A methionine on the first helix of the target, a bacterial winged helix-turn-helix domain-containing protein, lay among aromatic and aliphatic side chains from both chains of the starting antibody Fv. All structures and binding effects described here were computed, not measured.

Target sequence: MQETIGMTAGLVWNYLNTNGPATTLKLKSALGISNSQLHLALGWLARENKIEITQLKHTCRISLGQ

Starting Fv: VH: QVQLQESGPGLVKPSETLSLTCTVSGGSVSSRNYFWGWIRQPPGKGLEWIGSIYYRGLTYYNPSLKSRVTISVDTSKNQFSLKMNSMTAADTAVYYCARISYIASSYSPHLISLYLRYWGQGTLVTVSS VL: QSALTQPPSVSGAPGQRVAISCTGSSANIGAGYDVHWYQQLPRTAPKLLIYGNSKRPSGVPDRFSGSQSGTSASLVITGLQPEDEADYFCQSSNNYTFHVVFGTGTKVTVL

Predicted complex (target, then binder):
Amino acid sequence: MQETIGMTAGLVWNYLNTNGPATTLKLKSALGISNSQLHLALGWLARENKIEITQLKHTCRISLGQ
Amino acid sequence: QVQLQESGPGLVKPSETLSLTCTVSGGSVSSRNYFWGWIRQPPGKGLEWIGSIYYRGLTYYNPSLKSRVTISVDTSKNQFSLKMNSMTAADTAVYYCARISYIASSYSPHLISLYLRYWGQGTLVTVSS
Amino acid sequence: QSALTQPPSVSGAPGQRVAISCTGSSANIGAGYDVHWYQQLPRTAPKLLIYGNSKRPSGVPDRFSGSQSGTSASLVITGLQPEDEADYFCQSSNNYTFHVVFGTGTKVTVL
Repeated sequence: MQETIGMTAGLVWNYLNTNGPATTLKLKSALGISNSQLHLALGWLARENKIEITQLKHTCRISLGQ
Repeated sequence: QVQLQESGPGLVKPSETLSLTCTVSGGSVSSRNYFWGWIRQPPGKGLEWIGSIYYRGLTYYNPSLKSRVTISVDTSKNQFSLKMNSMTAADTAVYYCARISYIASSYSPHLISLYLRYWGQGTLVTVSS
Repeated sequence: QSALTQPPSVSGAPGQRVAISCTGSSANIGAGYDVHWYQQLPRTAPKLLIYGNSKRPSGVPDRFSGSQSGTSASLVITGLQPEDEADYFCQSSNNYTFHVVFGTGTKVTVL
């Protein structure tokens, strides 16, 4: 479980660092991960202050913090 | 047992592009369980990680080399490849491919750690006019 | 990412104990990332010797052991044998960048 969360967090962080801000839908499709995997990783990254989550109309945009 | 074998030219002229291929047997390059990496070692010197490729073609590069390196995968041949542009004499080295595993870190299990479980035998690439 | 620092060489007589240090920083080893070790016999590819700070892959003798404390790690060879004459590299990585960083390397000479 923790290896999967840590691995997914790294994949998300790298994607954002390379490609800039992305929606949750884009992250799922680009990284080939489930909604469950993404949200566990986003919680992990947010707790560590690595990302910012911006609520949009029908989705969230995720960007690197600071 | 997983085996890796480098192939490509042993001699490259200055300013030309190096192209190496690693053929994997006993496992799949498409697995989510592993990264596939390239490492080099100049004669008599230390090891330098060049970059890695992961599931769905995701790539990660050494910042010092990123501008001239491309790693790719061919799943139909179970191979991954290195291209390095603008070669100079300083790029003369033995080039290794490797399978990279990940585990939870012992004292910080929320962090994964990467290690190189299986290595190819290496291929010497000499850059000379 | 800065390289991990190792002594350039260590030596010992057959049967003796040698230790190789691997010094990192608060950003890598001190942050809790594991250290891995490779043995490179002359004219051969590196071979995984220790992973996860202290774990031995199948086939590695128990006279090789690893440990980590603070910002440093150590590889210990007990009962030193002539075939242990080789180069040894430590290695760490980063969870967010997936970068891999090797130590500067240590030559072990058996006297």

HC and LC mark the antibody's heavy and light chains, and numbering is sequential along each chain. In the starting model, HC F35, Y54, Y102 and I112 and LC F98 surrounded that methionine, target M7.

The first mutant carried HC R32→V, replacing a CDR-H1 arginine that hydrogen-bonded to the backbone of target G32. It was predicted to bind less avidly than the starting design. No reliable binding pose emerged, plausibly because valine is short and has no side-chain hydrogen-bond donor.

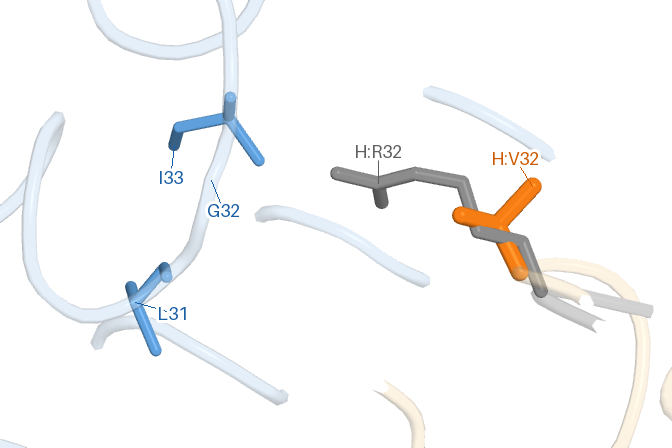
HC R32→V beside target L31, G32 and I33, with the old side chain in gray, the new one in orange and target residues in blue. Only one of the repeated predictions is pictured each time, with dashes for its possible hydrogen bonds; only those that persist from model to model count as bonds in the text.

HC Y54→F and L58→M in CDR-H2 were combined with HC H110→F in CDR-H3. The tyrosine had rested on target M7 and L11, the leucine on L31 and the histidine on W44. The computed verdict was a probable improvement, and this became the best design so far. HC F54 kept the tyrosine's partners, HC M58 lay against target L11, and HC F110 touched Q2 and I5 as well as W44. HC Y55 gained contact with target L11 and a hydrogen bond to the L31 backbone, while LC Y96 lost its hydrogen bond to target E48. Fuller nonpolar packing may explain the gain, although no single substitution could be credited.

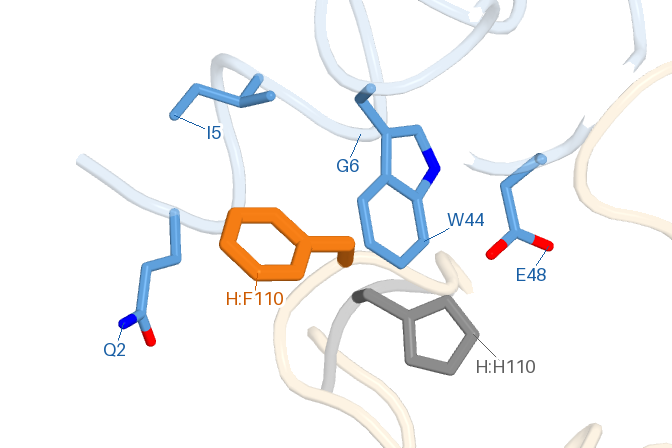
HC H110→F with target Q2, I5, W44 and E48.

HC Y55→V, R56→F and Y102→M altered that newly engaged tyrosine, an arginine hydrogen-bonded to the backbone of target S29 and A30, and a CDR-H3 tyrosine lying on target M7. The resulting binder was predicted to grip far less firmly than the best design so far. It could not be placed on the target with confidence. None of the new side chains could reproduce the backbone hydrogen bonds, which may have contributed.

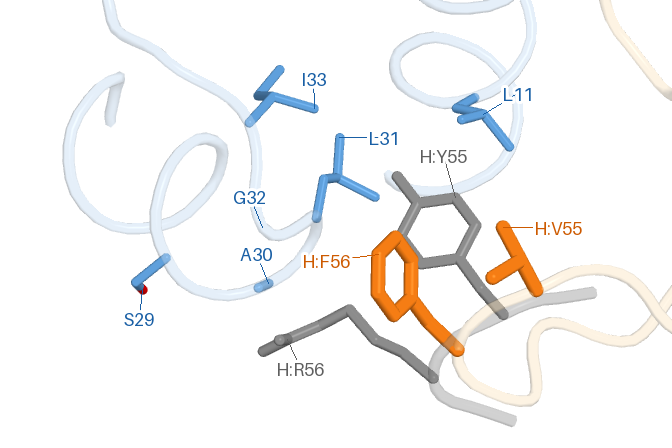
HC R56→F and Y55→V near target L11, S29, A30 and L31.

HC R32→L and R56→K replaced both arginines that bound the target backbone at S29, A30 and G32, while LC N95→L changed a CDR-L3 residue that only grazed target G6 and G10. The predicted outcome for engagement was a large loss. The pose was uncertain. Lysine preserves charge but lacks arginine's broad hydrogen-bonding group, so charge alone may not have sufficed, though either accompanying leucine could also have been responsible.

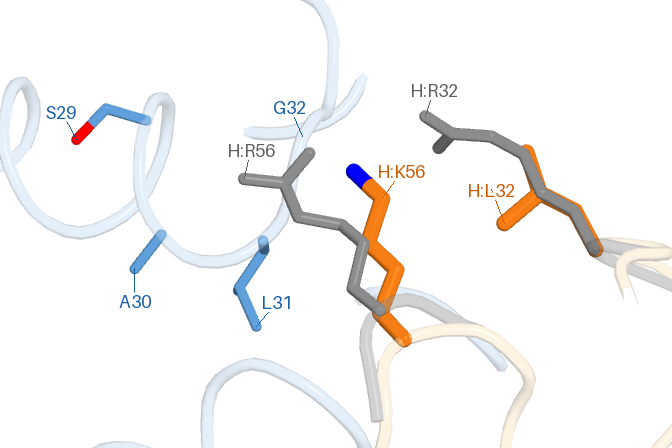
HC R56→K and R32→L beside target S29, A30, L31 and G32.

HC R32→L was next paired with HC Y55→W and F110→K. The original residues had engaged target G32, L11 and L31, and Q2, I5 and W44, respectively. These substitutions were expected to render the binder much less potent. No dependable complex was obtained. Besides the removal of hydrogen bonds, placing a charge against the nonpolar target I5 and W44 was a plausible cost.

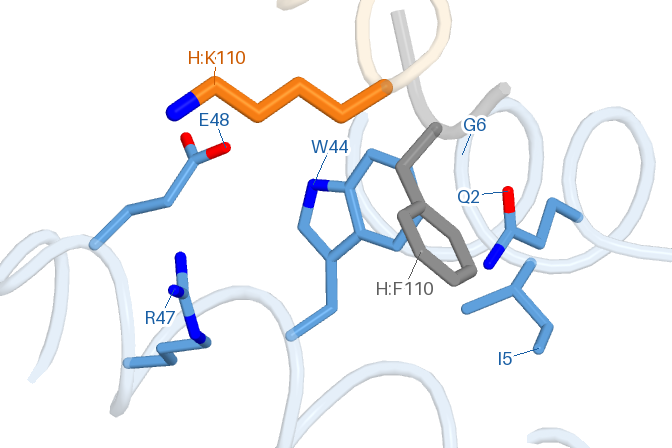
HC F110→K near target Q2, I5, W44 and E48.

HC Y102→L, HC P109→N and LC Y96→V changed residues that touched target M7, target Q2, and the patch formed by target W13, L45 and K50, respectively. This mutant was predicted to bind far less avidly than the best design so far. Its position on the target was unresolved. Smaller aliphatic groups probably covered less surface than the tyrosines, and removing proline may have loosened CDR-H3.

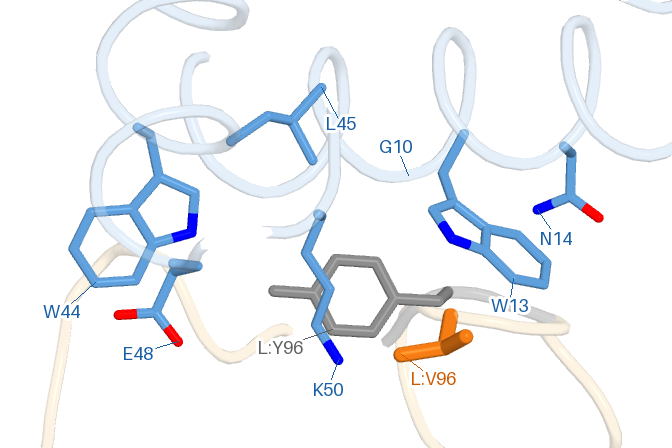
LC Y96→V, overlaid on the earlier design's pose, with target W13, N14, L45 and K50.

HC P109→N was also tested with LC N95→L and T97→L. The proline had touched target Q2, the asparagine had brushed G6 and G10, and the threonine had lain on W13. The calculation indicated a probable impairment. HC N109 and LC L97 retained their partners, but LC L95 only skimmed target K50, and the backbone hydrogen bond from HC A104 to target E3 disappeared. Small adjustments in either loop could have accounted for the decline.

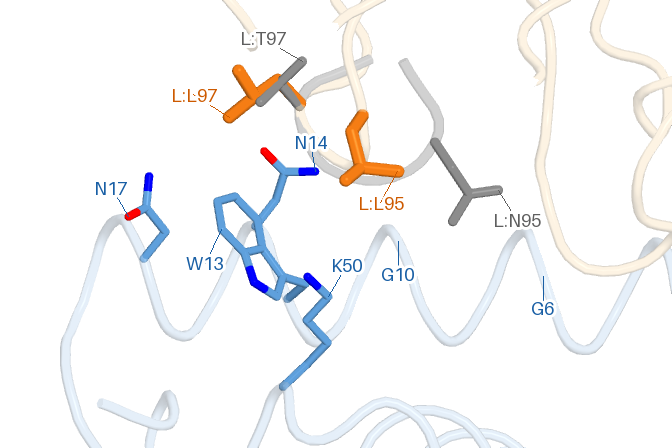
LC T97→L and N95→L near target G6, G10, W13 and K50.

HC N33→D changed a CDR-H1 residue with no stable target contact. In the prediction, it yielded a binder that gripped about as firmly as the best design so far, and it was not retained. The aspartate likewise found no steady partner, consistent with its lack of effect.

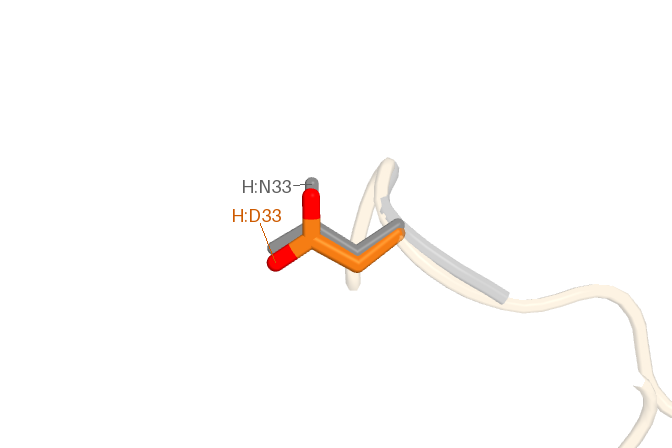
HC N33→D, with no target residue near enough to be drawn.

HC Y60→G, HC I103→M and LC Y96→W replaced a tyrosine resting on target N14, an isoleucine scarcely touching E3, and the tyrosine over W13, L45 and K50. The modelled outcome for engagement was a loss. LC W96 kept those partners and added target A9, and HC R32 gained contact with target M1 and a salt bridge to E3. However, HC G60 and M103 made no steady contact, HC Y55 lost its hold on target L11 and L31, and HC R56 no longer lay against target G32. Weakening along CDR-H2 apparently outweighed the additions.

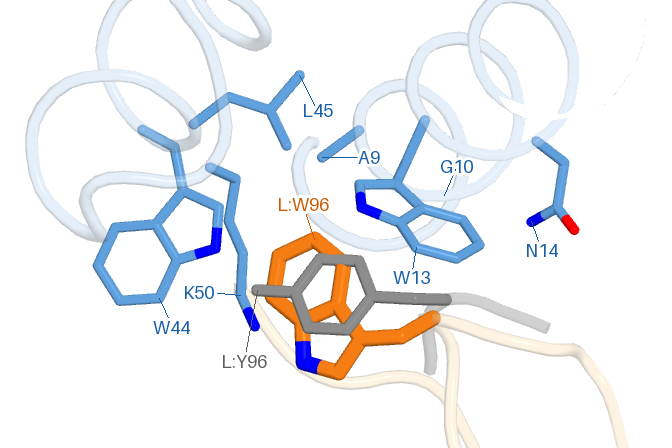
LC Y96→W with target A9, W13, N14, L45 and K50.

HC F54→Y restored the starting residue over target M7 and L11. It was accompanied by HC R56→M, at the arginine bound to target S29 and A30, and LC F98→L, at a ring contacting target M7, G10, L11 and N14. Together they rendered the binder far less potent by prediction. No pose was well supported. Since tyrosine had been accommodated at the start, the loss of the arginine or the LC ring was the likelier cause.

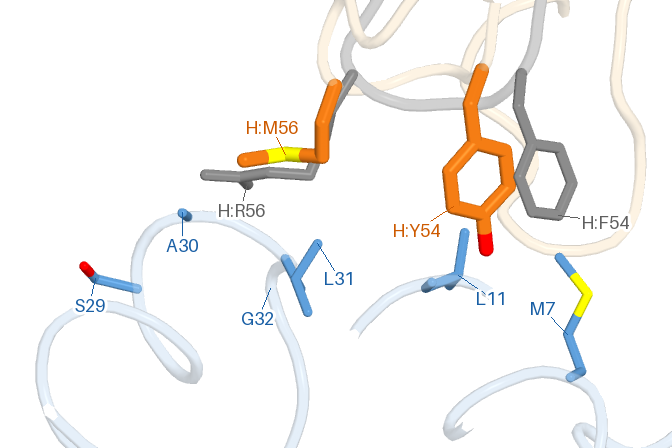
HC R56→M and F54→Y near target M7, L11, S29 and A30.

LC N95→S shortened the side chain that grazed target G6 and G10. This mutant was predicted to bind far more avidly and became the best design so far. Serine touched the same glycines just as lightly, so the contacts did not explain the gain. One possibility was that a smaller polar residue let CDR-L3 sit more comfortably against the helix.

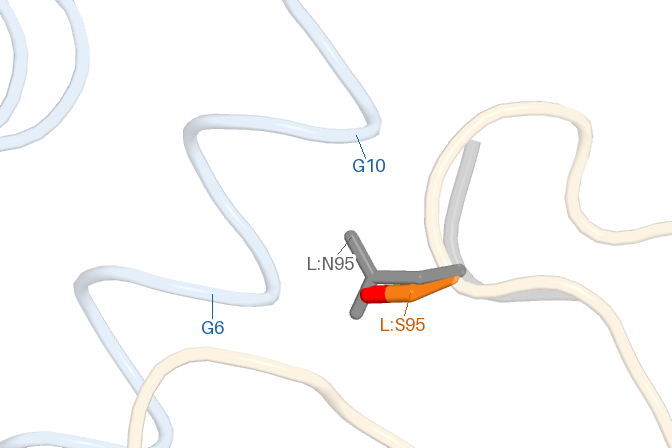
LC N95→S beside target G6 and G10.

HC Y60→D, HC F110→S and LC S95→I altered the tyrosine on target N14, the phenylalanine on Q2, I5 and W44, and the newly introduced serine. The computed result was a probable impairment, and a large one. The model gave no trustworthy pose. Removing the aromatic rings and adding a branched side chain near the target glycines were all possible causes.

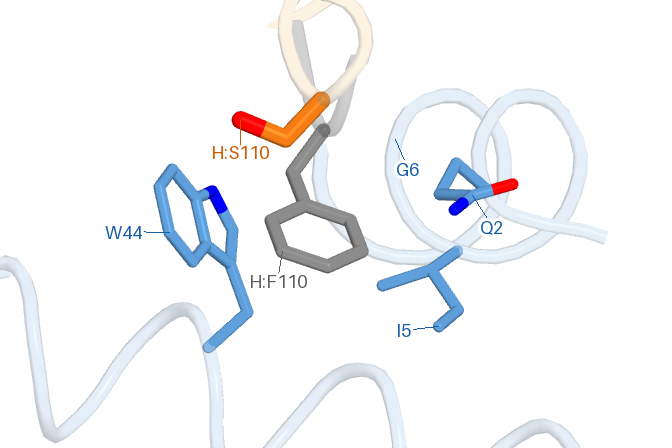
HC F110→S, overlaid on the earlier design's pose, with target Q2, I5, G6 and W44.

HC Y55→M, Y102→M and I103→V replaced residues that engaged target L11 and L31, rested on M7, and brushed E3, respectively. They yielded a binder expected to grip much less firmly than the best design so far. HC M102 still lay on target M7, but HC M55 made only slight contact with L11 and L31, without the hydrogen bond. HC V103 had no stable partner, and HC P109 and F110 both lost contact with target Q2. The flexible methionines may have held the interface less well than the tyrosine rings.

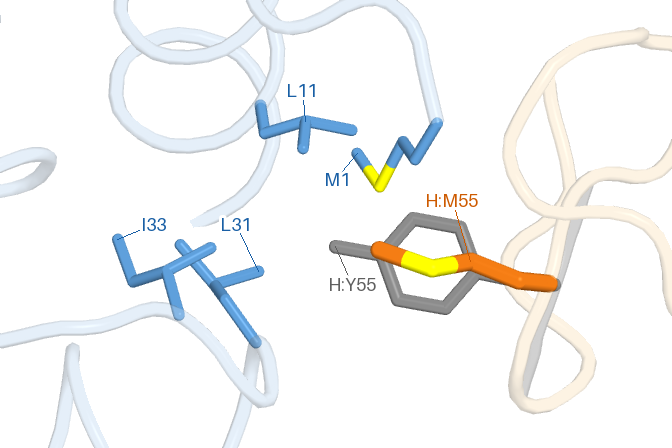
HC Y55→M near target M1, L11, L31 and I33.

LC F98→L was then examined alone, at the ring lying across target M7, G10 and L11. Its predicted outcome for engagement was a large loss. Leucine no longer packed against target M7 and only skimmed G10, L11 and N14. Because glycine has no side chain, the helix surface at G10 probably suited a broad, flat ring that leucine could not match.

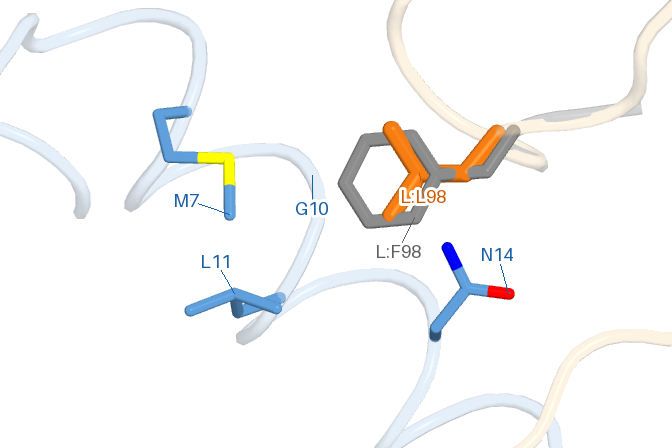
LC F98→L with target M7, G10, L11 and N14.

HC N33→D returned together with HC S101→D and A104→L in CDR-H3. Of the original residues, only the alanine had a steady contact, with target E3. The combination was predicted to render the binder more potent and became the best design so far. HC D33 hydrogen-bonded to the backbone of target M1, HC L104 lay against T4, and HC D101 had no steady partner. HC Y55 added packing against target L31, while HC R56 lost it against G32. Better engagement of the target's N-terminus was a plausible explanation. HC N33→D alone had been neutral in an earlier background, so the credit could not be assigned.

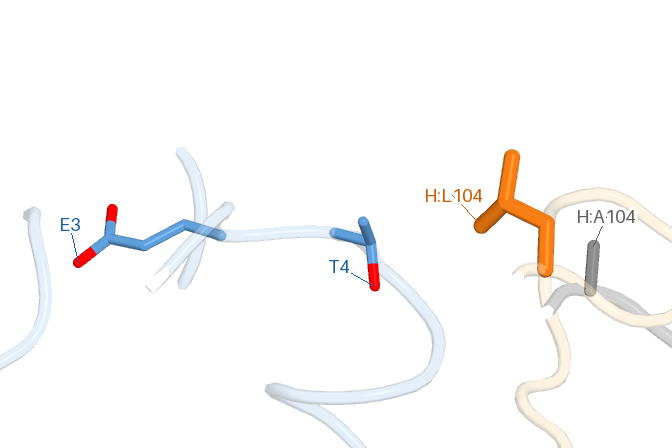
HC A104→L beside target E3 and T4.

HC D33→E, HC F54→L and LC T97→S changed the aspartate bound to target M1, the ring on M7 and L11, and the threonine on W13. This mutant was predicted to bind less avidly than the best design so far. HC E33 lost the hydrogen bond and HC L54 reached only target M7, whereas LC S97 stayed on W13. The longer acid and the smaller hydrophobic group may each have fitted less well.

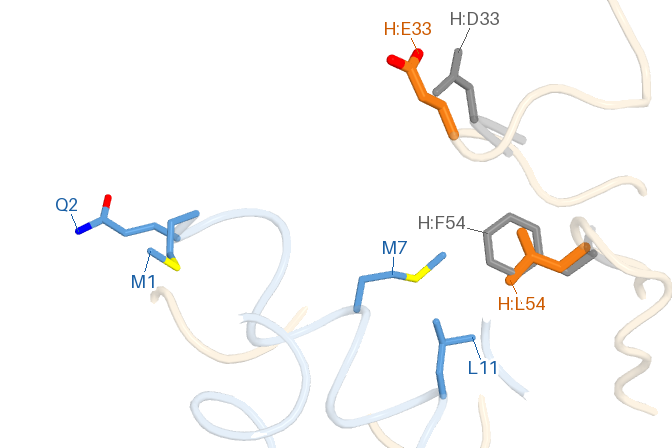
HC F54→L and D33→E near target M1, Q2, M7 and L11.

HC Y55→W was tested alone, replacing a tyrosine that touched target M1, L11 and L31 and hydrogen-bonded to the L31 backbone. The prediction was a probable impairment. Tryptophan made only glancing contact with target L31 and G32. The site appeared to suit tyrosine's size and hydroxyl group, consistent with the predicted declines in the earlier mutants bearing valine, methionine or tryptophan there.

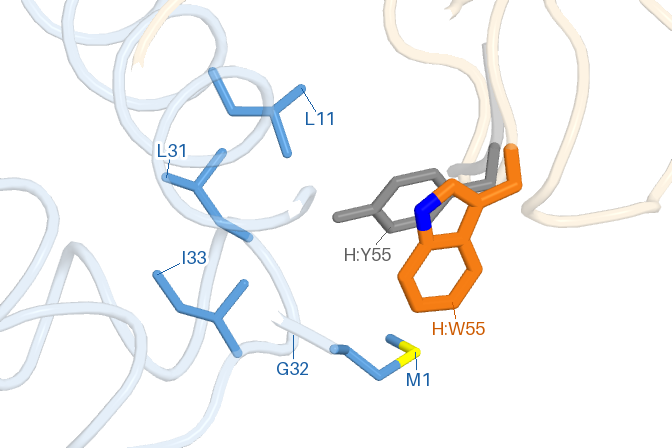
HC Y55→W with target M1, L11, L31 and G32.

HC F35→Q, Y55→T and Y102→W changed that same tyrosine and both CDR-H1 and CDR-H3 rings on target M7, with HC Y102 by then also hydrogen-bonded to the target Q2 backbone. The resulting binder was predicted to grip far less firmly than the best design so far. No convincing pose was found. Disturbed packing around target M7 and the loss of the tyrosine hydrogen bonds were likely contributors.

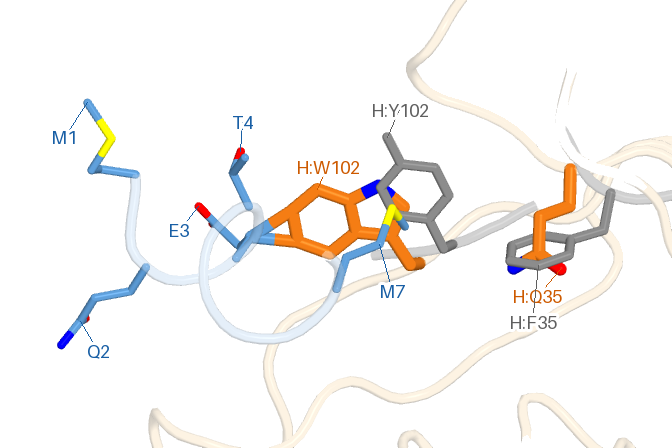
HC Y102→W and F35→Q near target M1, Q2, T4 and M7.

The best design overall carried HC N33→D, Y54→F, L58→M, S101→D, A104→L and H110→F, together with LC N95→S. It was predicted to bind far better than the starting Fv, with a confidently modelled interface.

Final Fv: VH: QVQLQESGPGLVKPSETLSLTCTVSGGSVSSRDYFWGWIRQPPGKGLEWIGSIFYRGMTYYNPSLKSRVTISVDTSKNQFSLKMNSMTAADTAVYYCARIDYILSSYSPFLISLYLRYWGQGTLVTVSS VL: QSALTQPPSVSGAPGQRVAISCTGSSANIGAGYDVHWYQQLPRTAPKLLIYGNSKRPSGVPDRFSGSQSGTSASLVITGLQPEDEADYFCQSSNSYTFHVVFGTGTKVTVL

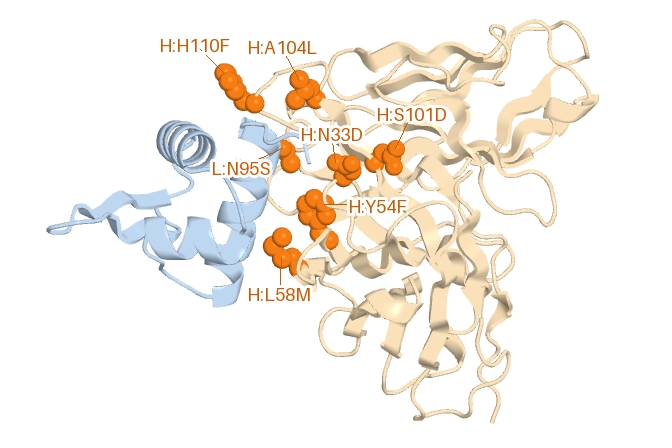
The final complex, with the target in pale blue, the binder in pale orange and side chains differing from the start as orange spheres.

The predictions favored nonpolar, largely aromatic coverage of target M7, G10 and L11, supplied by LC F98 and HC F35, F54 and Y102, with support from HC M58 and I112. Around this core, they favored HC R32, Y55 and R56 for hydrogen bonds to the target backbone from S29 to G32, and a small serine at LC position 95 beside target G6 and G10. The preferred design also placed HC F110 on target I5 and W44, LC Y96 on W13, L45 and K50, HC Y60 on N14, and HC D33 and L104 at the N-terminus, although these were varied only in combination or without a separable gain.

The single substitutions to avoid on predicted binding were LC F98→L, HC Y55→W and HC R32→V. Less directly, the combined mutants argued against replacing HC R56, putting lysine or serine at HC position 110, or placing bulky aliphatic side chains at LC position 95.